# Tuning a minibinder along a β-strand of a ChsH2 OB-fold protein

The starting design is a 63-residue minibinder modelled against a ChsH2 C-terminal OB-fold domain-containing protein from Pseudomonadota.

Target sequence: MNPLPSLWGADSPSRLLGSRHIATGELVFPALPGHSPLADQYQVESLAGEGELYSFTIIHPSAKSGINPFALGYLDLEGPVRLFGRLTGGERPLIGGRYRIVADADYGYVFEALEVRP

Starting binder: GRLVFLPLDVRWEDLSPEEREERLRNAEYLDPEEPDYVVVLYENKDGRVDRPSVEEVRRYLGR

The two are predicted to dock like this:
């Protein structure tokens, strides 16, 4: 089932939530649940809505599966914080390219290219 | 099935059957009901080849 409500803030437009360590400034994703014994040390905050692609891999399921290849990657957001997720669209991922984070029914979120660099 | 990681510049289709079998023999084990997967690795922004963990990749398999 889509974990969207547990990952996303309630604001409009919604953003993924992270937790920032109050003393050190470290930002982590996903946000700590409220019942975590560490929750008092962190402040929940909305993450940036886009970031820069740091790396990617291409997954090739066996031909018998009938599933087309797809990309997974690490996206660097302001914060800093690095997220792992699925890259959407048919184009080859671009290291250094800008991607926005969009909600996804199957994966909770995916990364979508903002613009193709010339 | 199994999860095989291929480094940059190694194409699965270019491997001999023997080379493929060796990589499958040493591959990471997945749920036996999952198909085999090949993960092709690319250089990151720093020019290094990093691979995601099996756990990170598994989250997106068998959807």
């Amino acid at each position: 089932m889509n974990p969207l409500p547990s990952l996303w803030g309630a604001d409009s437009p919604s953003r993924l939530l992270g937790s920032r360590h109050i003393a050190t400034g470290e930002l982590v994703f996903p946000a700590l649940p409220g019942h975590s014994p560490l929750a008092d040390q962190y402040q929940v905050e909305s993450l940036a809505g886009e970031g820069e692609l740091y790396s990617f891999t291409i997954i090739h399921p066996s031909a018998k599966s009938g599933i087309n290849p797809f990309a997974l990657g690490y996206l660097d957001l302001e914060g800093p914080v690095r997220l792992f997720g699925r890259l959407t669209g048919g184009e080859r991922p671009l290291i250094g390219g800008r991607y926005r984070i969009v909600a996804d029914a199957d994966y909770g979120y995916v990364f979508e290219a903002l613009e193709v660099r010339p | 099935g199994r999860l095989v990681f291929l480094p940059l510049d190694v194409r699965w289709e270019d491997l001999s059957p023997e080379e493929r079998e060796e990589r499958l023999r040493n591959a990471e084990y997945l749920d036996p009901e999952e198909p085999d997967y090949v993960v092709v690795l690319y250089e990151n922004k720093d020019g290094r080849v990093d691979r995601p963990s099996v756990e990170e990749v598994r989250r997106y398999l068998g959807r």

The binder's second strand lies alongside a target strand, with V38 and V40 making backbone hydrogen bonds to target H60 and I58. The following loop reaches target Y54, and the second helix sets Y60 among target F70, L72, F84, R86 and Y107.

All structures here are predicted, and each outcome is a computed assessment of the interface, not a measurement. Every swap is in the binder and is made on the best design so far.

## 1. V57→I

Binder V57, in the second helix, grazes target I59 and L72. What does the slightly larger side chain of V57→I do?

The modelled interface improves, and the swap is kept. I57 rests against target L72, so the extra carbon probably fills a small hydrophobic gap.

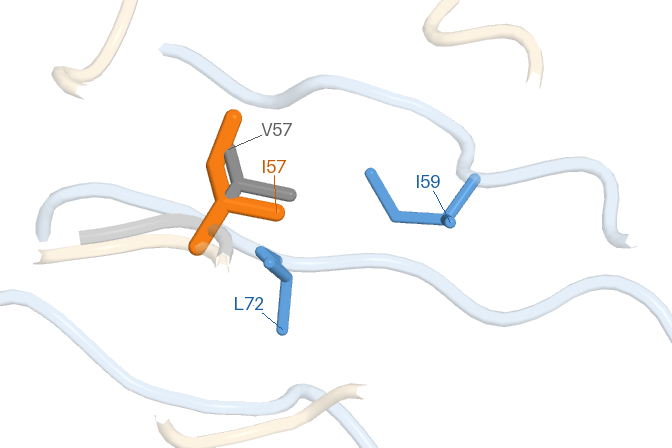
V57→I, with the old side chain gray, the new one orange, and target I59 and L72 blue. Throughout, dashed lines are the polar contacts of just the one model drawn; the text goes by what most predictions agree on, which may be fewer bonds.

## 2. R48→K + L61→E

Loop residue R48 brushes target Y54, while helix residue L61 brushes target I59 and F70. How does R48→K + L61→E fare?

It comes out ahead in the prediction, and both swaps carry forward. K48 has no consistent partner, while E61 lies against target F70. Binder L8 gains contact with target F56 and a backbone hydrogen bond to target R92, so the benefit may come from a shifted fit. Neither swap can be credited alone.

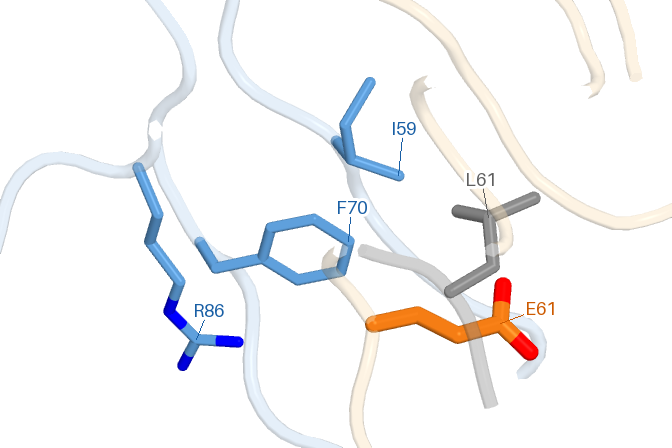
L61→E beside target I59, F70 and R86.

## 3. L8→Y + E13→Y

In the binder's early loop, L8 now meets target F56 and R92, and E13 just reaches target H60. What comes of adding two rings with L8→Y + E13→Y?

The result is far inferior by the score and is dropped. Y13 finds target I58, but Y8 keeps neither of leucine's contacts. Tyrosine may be too bulky for that spot.

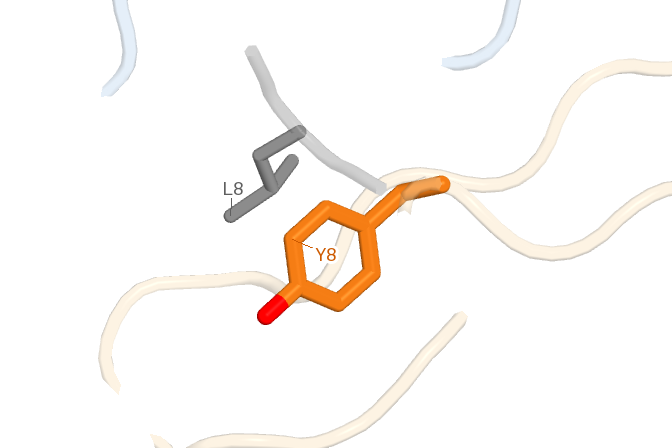
L8→Y, with the old binder overlaid on the new pose and no target residue near enough to draw.

## 4. P35→E + D50→L

Loop residue P35 has no lasting contact. D50, also in a loop, hydrogen-bonds to target S55 and T57 and touches target Y74. Where does P35→E + D50→L lead?

The pair is expected to enhance affinity and is adopted. E35 also lacks a partner, while L50 spreads across target S55, F56, T57, G73, Y74 and F84. Covering this aromatic patch plausibly helps, although leucine's effect is not isolated.

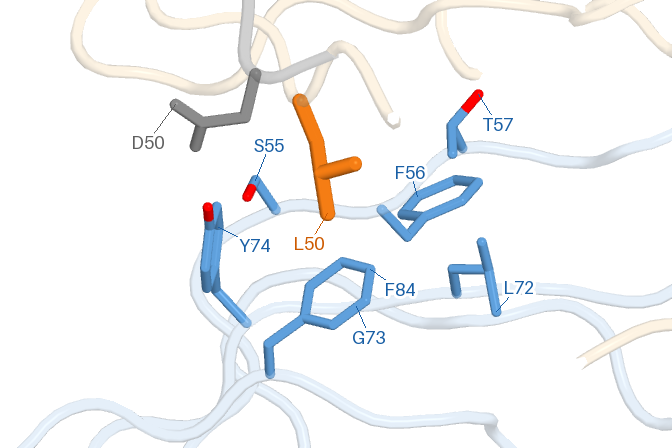
D50→L among target S55, F56, T57, L72, G73, Y74 and F84.

## 5. L8→W + G62→W

Binder L8 sits against target F56 and I95, and G62, near the binder's end, makes a backbone hydrogen bond to target Y107. What happens with L8→W + G62→W?

The modelled interface deteriorates sharply, so neither swap stays. W8 keeps the backbone bond to target R92 but loses the packing. W62 trades its hydrogen bond for contact with target I59, P61, I67 and F70, which apparently cannot repay the losses.

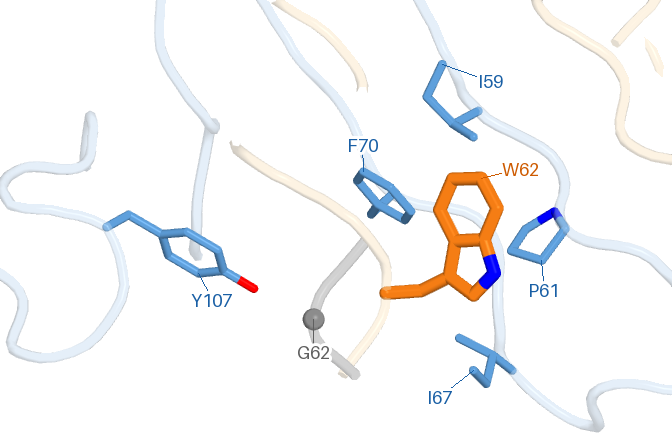
G62→W with target I59, P61, I67, F70 and Y107.

## 6. N44→M + E61→V

Loop residue N44 hydrogen-bonds to the backbone of target Y54 and touches target I95, while E61 leans on target F70. How does the more hydrophobic N44→M + E61→V compare?

It falls far behind in the prediction and is discarded. M44 touches target Y54, but its side chain cannot donate the hydrogen bond. V61 only skims target I59 and F70. Either loss could contribute.

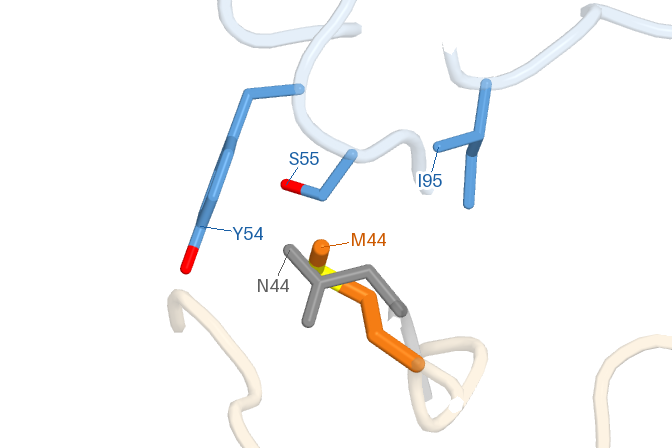
N44→M near target Y54, S55 and I95.

## 7. N44→D + E56→D

Binder N44 bonds to the target backbone at Y54, and helix residue E56 contacts target F84. What if both stay polar, as in N44→D + E56→D?

The swaps are expected to reduce affinity greatly and are set aside. D56 still meets target F84, and D44 bonds to target Y54, though no longer to its backbone. Binder L8 also loses its hold on the target. Aspartate lacks asparagine's amide donor, which may be what positions the loop.

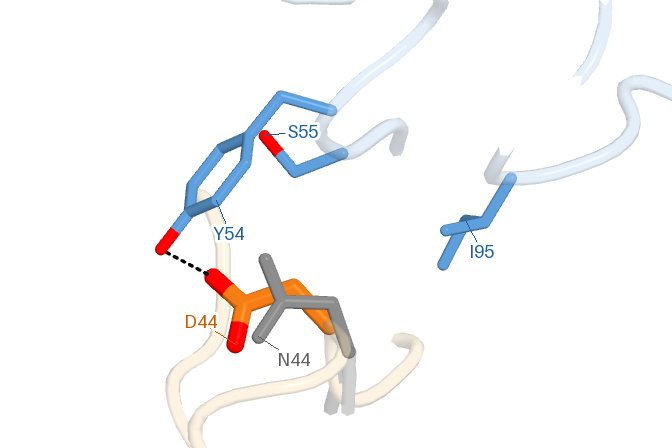
N44→D beside target Y54, S55 and I95.

## 8. N44→T + E61→I

With N44 at the backbone of target Y54 and E61 on target F70, what do the branched side chains of N44→T + E61→I bring?

By the score, this design is much inferior and goes no further. T44 contacts target Y54 and S55 without the hydrogen bond, and I61 merely grazes target I67 and F70. Asparagine's geometry seems to matter, though each replacement has come with a second swap.

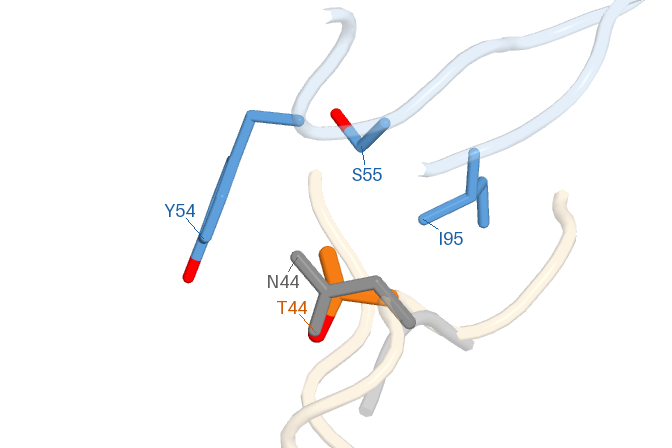
N44→T with target Y54, S55 and I95.

## 9. V40→Y + I57→V

Strand residue V40 bonds through its backbone to target T57 and I58, and binder I57 now touches target I59. What is the effect of V40→Y + I57→V?

The modelled interface deteriorates markedly, and the pair is rejected. Y40 keeps both bonds and adds contact with target H60, while V57 still meets target I59. Binder P52 loses target L72, but the contacts do little to explain so large a drop.

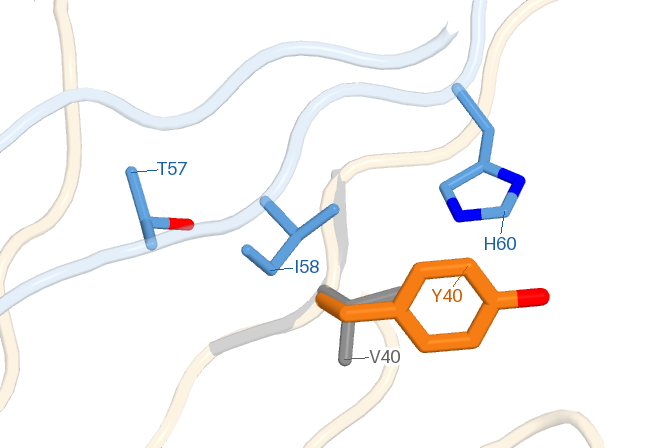
V40→Y alongside target T57, I58 and H60.

## 10. D36→Y + V39→M

Loop residue D36 rests on target S62, and strand residue V39 on target I59. How does the interface respond to D36→Y + V39→M?

The design comes out far behind in the prediction and is not kept. Y36 adds a backbone bond to target S62 and contact with target K64, and M39 retains target I59. These contacts offer no clear cause, though methionine generally favors a strand less than valine does.

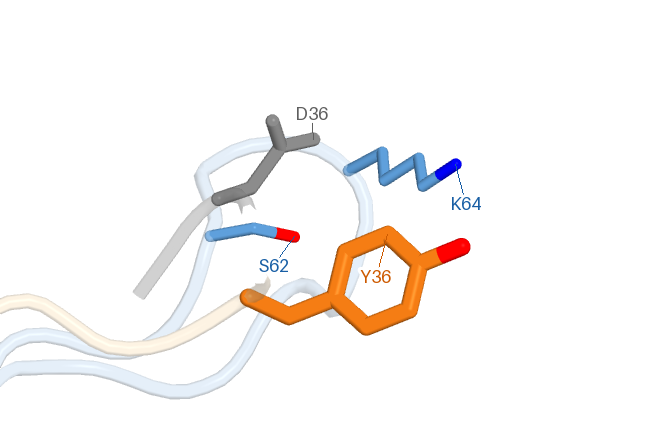
D36→Y next to target S62 and K64.

## 11. R11→K + L50→D

Loop residue R11 lies against the similarly charged target R92, and L50 covers the patch around target Y74 and F84. What follows from R11→K + L50→D?

The score is essentially level, and the best design so far stands. K11 still touches target R92. D50 covers less of the patch but hydrogen-bonds to target S55, and binder K45 regains a salt bridge with target E52. Polar contacts may offset the lost packing, or K11 may compensate, so leucine alone need not explain trial 4.

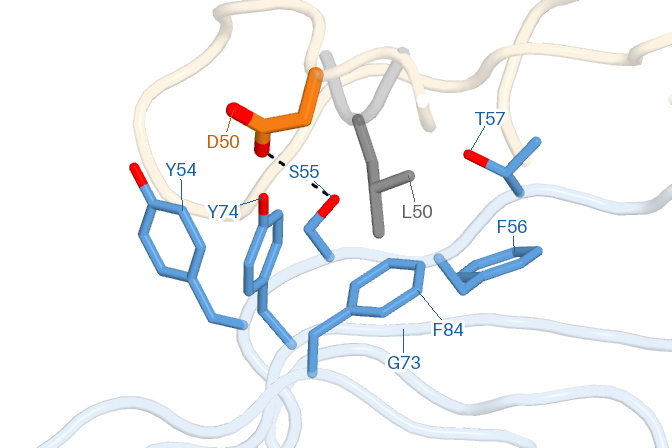
L50→D among target Y54, S55, F56, T57, Y74 and F84.

## 12. Y60→V + G62→W

Helix residue Y60 nestles among target F70, L72, F84, R86 and Y107, and G62 bonds to that same Y107. What does moving the bulk along the chain with Y60→V + G62→W do?

It is expected to reduce affinity, so it is left out. V60 keeps target L72, F84 and R86, and W62 reaches target I59, I67 and F70. Both positions lose their backbone hydrogen bonds and their contact with target Y107, a likely cost.

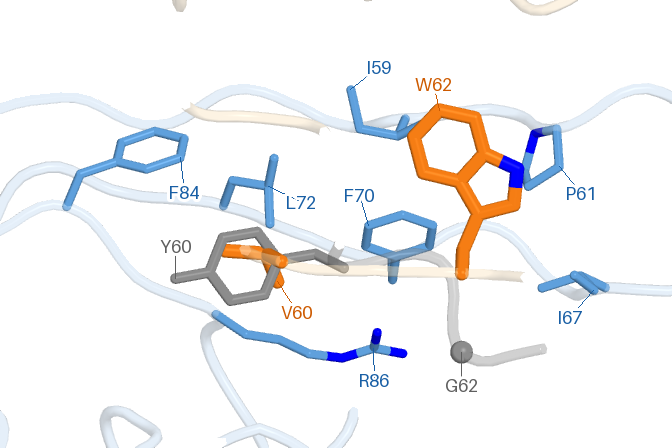
Y60→V + G62→W with target I59, P61, I67, F70, L72, F84 and R86.

## 13. D36→Q + G62→W

Binder D36 touches target S62, while G62 holds target Y107 through its backbone. How does D36→Q + G62→W turn out?

The modelled interface deteriorates severely, and neither swap is retained. Q36 only brushes target H60, P61 and S62. W62 again gives up target Y107 for I59, P61, I67 and F70, which appears to be a poor exchange.

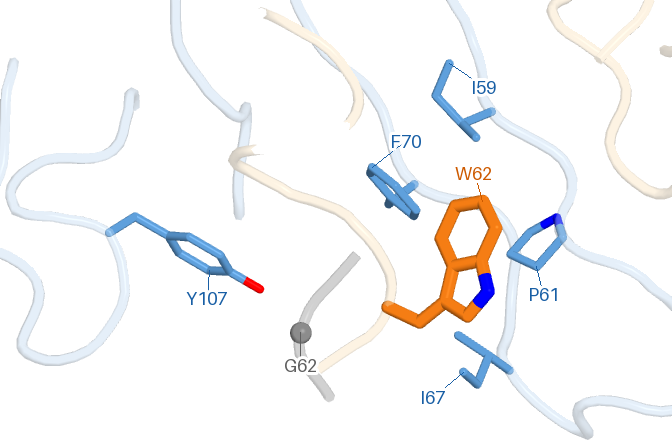
G62→W near target I59, P61, I67, F70 and Y107.

## 14. L50→V + P52→L

Binder L50 spans the aromatic patch, and its loop neighbor P52 sits on target T57 and L72. What does L50→V + P52→L change?

The pair is far inferior by the score and is dropped. V50 reaches only target Y54, S55 and Y74, while L52 adds target F84 to proline's contacts. Since even aspartate is tolerated at position 50 in trial 11, losing proline's rigidity may be part of the cause.

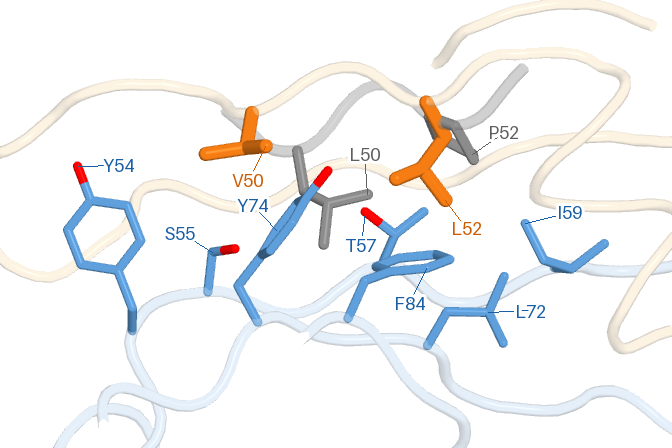
L50→V + P52→L against target Y54, S55, T57, I59, L72, Y74 and F84.

## 15. D9→E + D36→L

Loop residue D9 just reaches target R92, and D36 lies on target S62. Where does D9→E + D36→L land?

It lands far behind in the prediction and is discarded. E9 has no stable contact, L36 makes a backbone bond to target S62, and binder Y60 loses target F70. That last change may matter, but the local contacts leave the result unexplained.

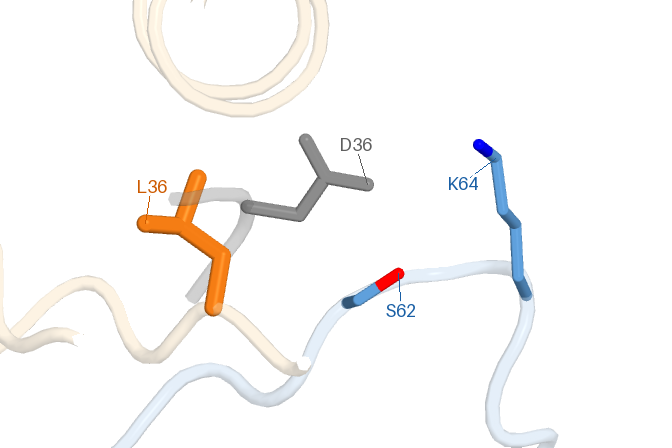
D36→L beside target S62 and K64.

## 16. G62→M

Binder G62 has no side chain and meets target Y107 through a backbone hydrogen bond. What does G62→M do on its own?

The modelled interface deteriorates, and glycine stays. M62 loses the bond and only grazes target Y107. As with tryptophan, a side chain may hinder a backbone shape that glycine adopts easily.

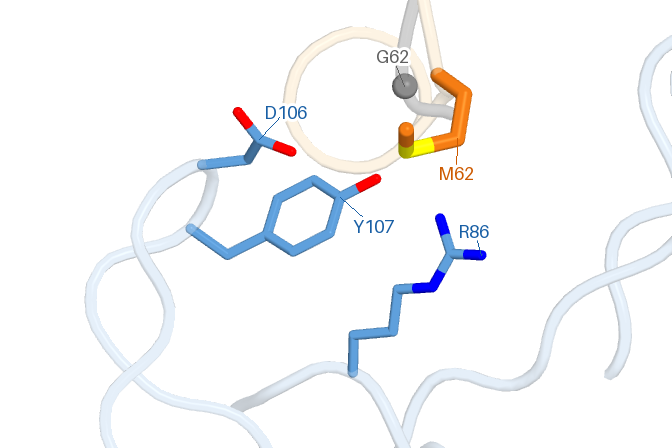
G62→M with target R86, D106 and Y107.

## The resulting design

The overall best comes from trial 4. It carries P35→E + R48→K + D50→L + V57→I + L61→E, is far superior to the start by the score, and has a confidently predicted interface.

Final binder: GRLVFLPLDVRWEDLSPEEREERLRNAEYLDPEEEDYVVVLYENKDGKVLRPSVEEIRRYEGR

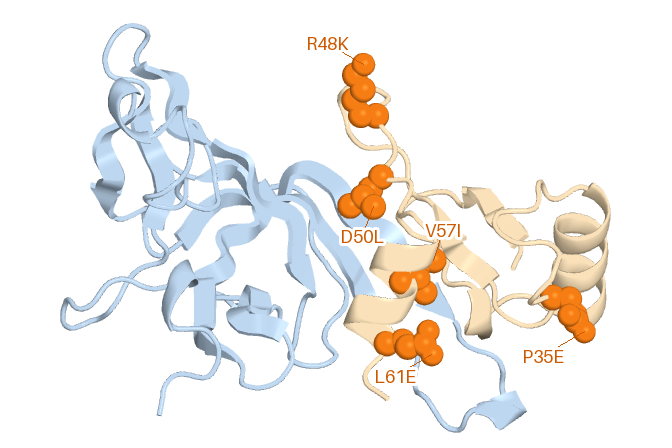
The final complex, with the target pale blue, the binder pale orange, and side chains that differ from the start as orange spheres.

## What this target wants

The predictions favor a binder that pairs with the target's strand through V38 and V40 and lays a helix on the neighboring hydrophobic surface. There, Y60 supplies a broadly contacting ring, and isoleucine at 57 is the only gain traced to a single swap. Glycine at 62 preserves the bond to target Y107.

The other preferences rest on paired swaps and are less certain. They point to leucine at 8 against target F56, asparagine at 44 for the backbone of target Y54, aspartate at 36, proline at 52 and glutamate at 61. Position 50 appears to accept either leucine's packing or aspartate's hydrogen bonding.

The predictions disfavor large side chains at binder position 62 and designs with aromatics at 8, 36 or 40. They also suggest avoiding swaps that gain hydrophobic contact by giving up the hydrogen bonds at 44, 60 or 62.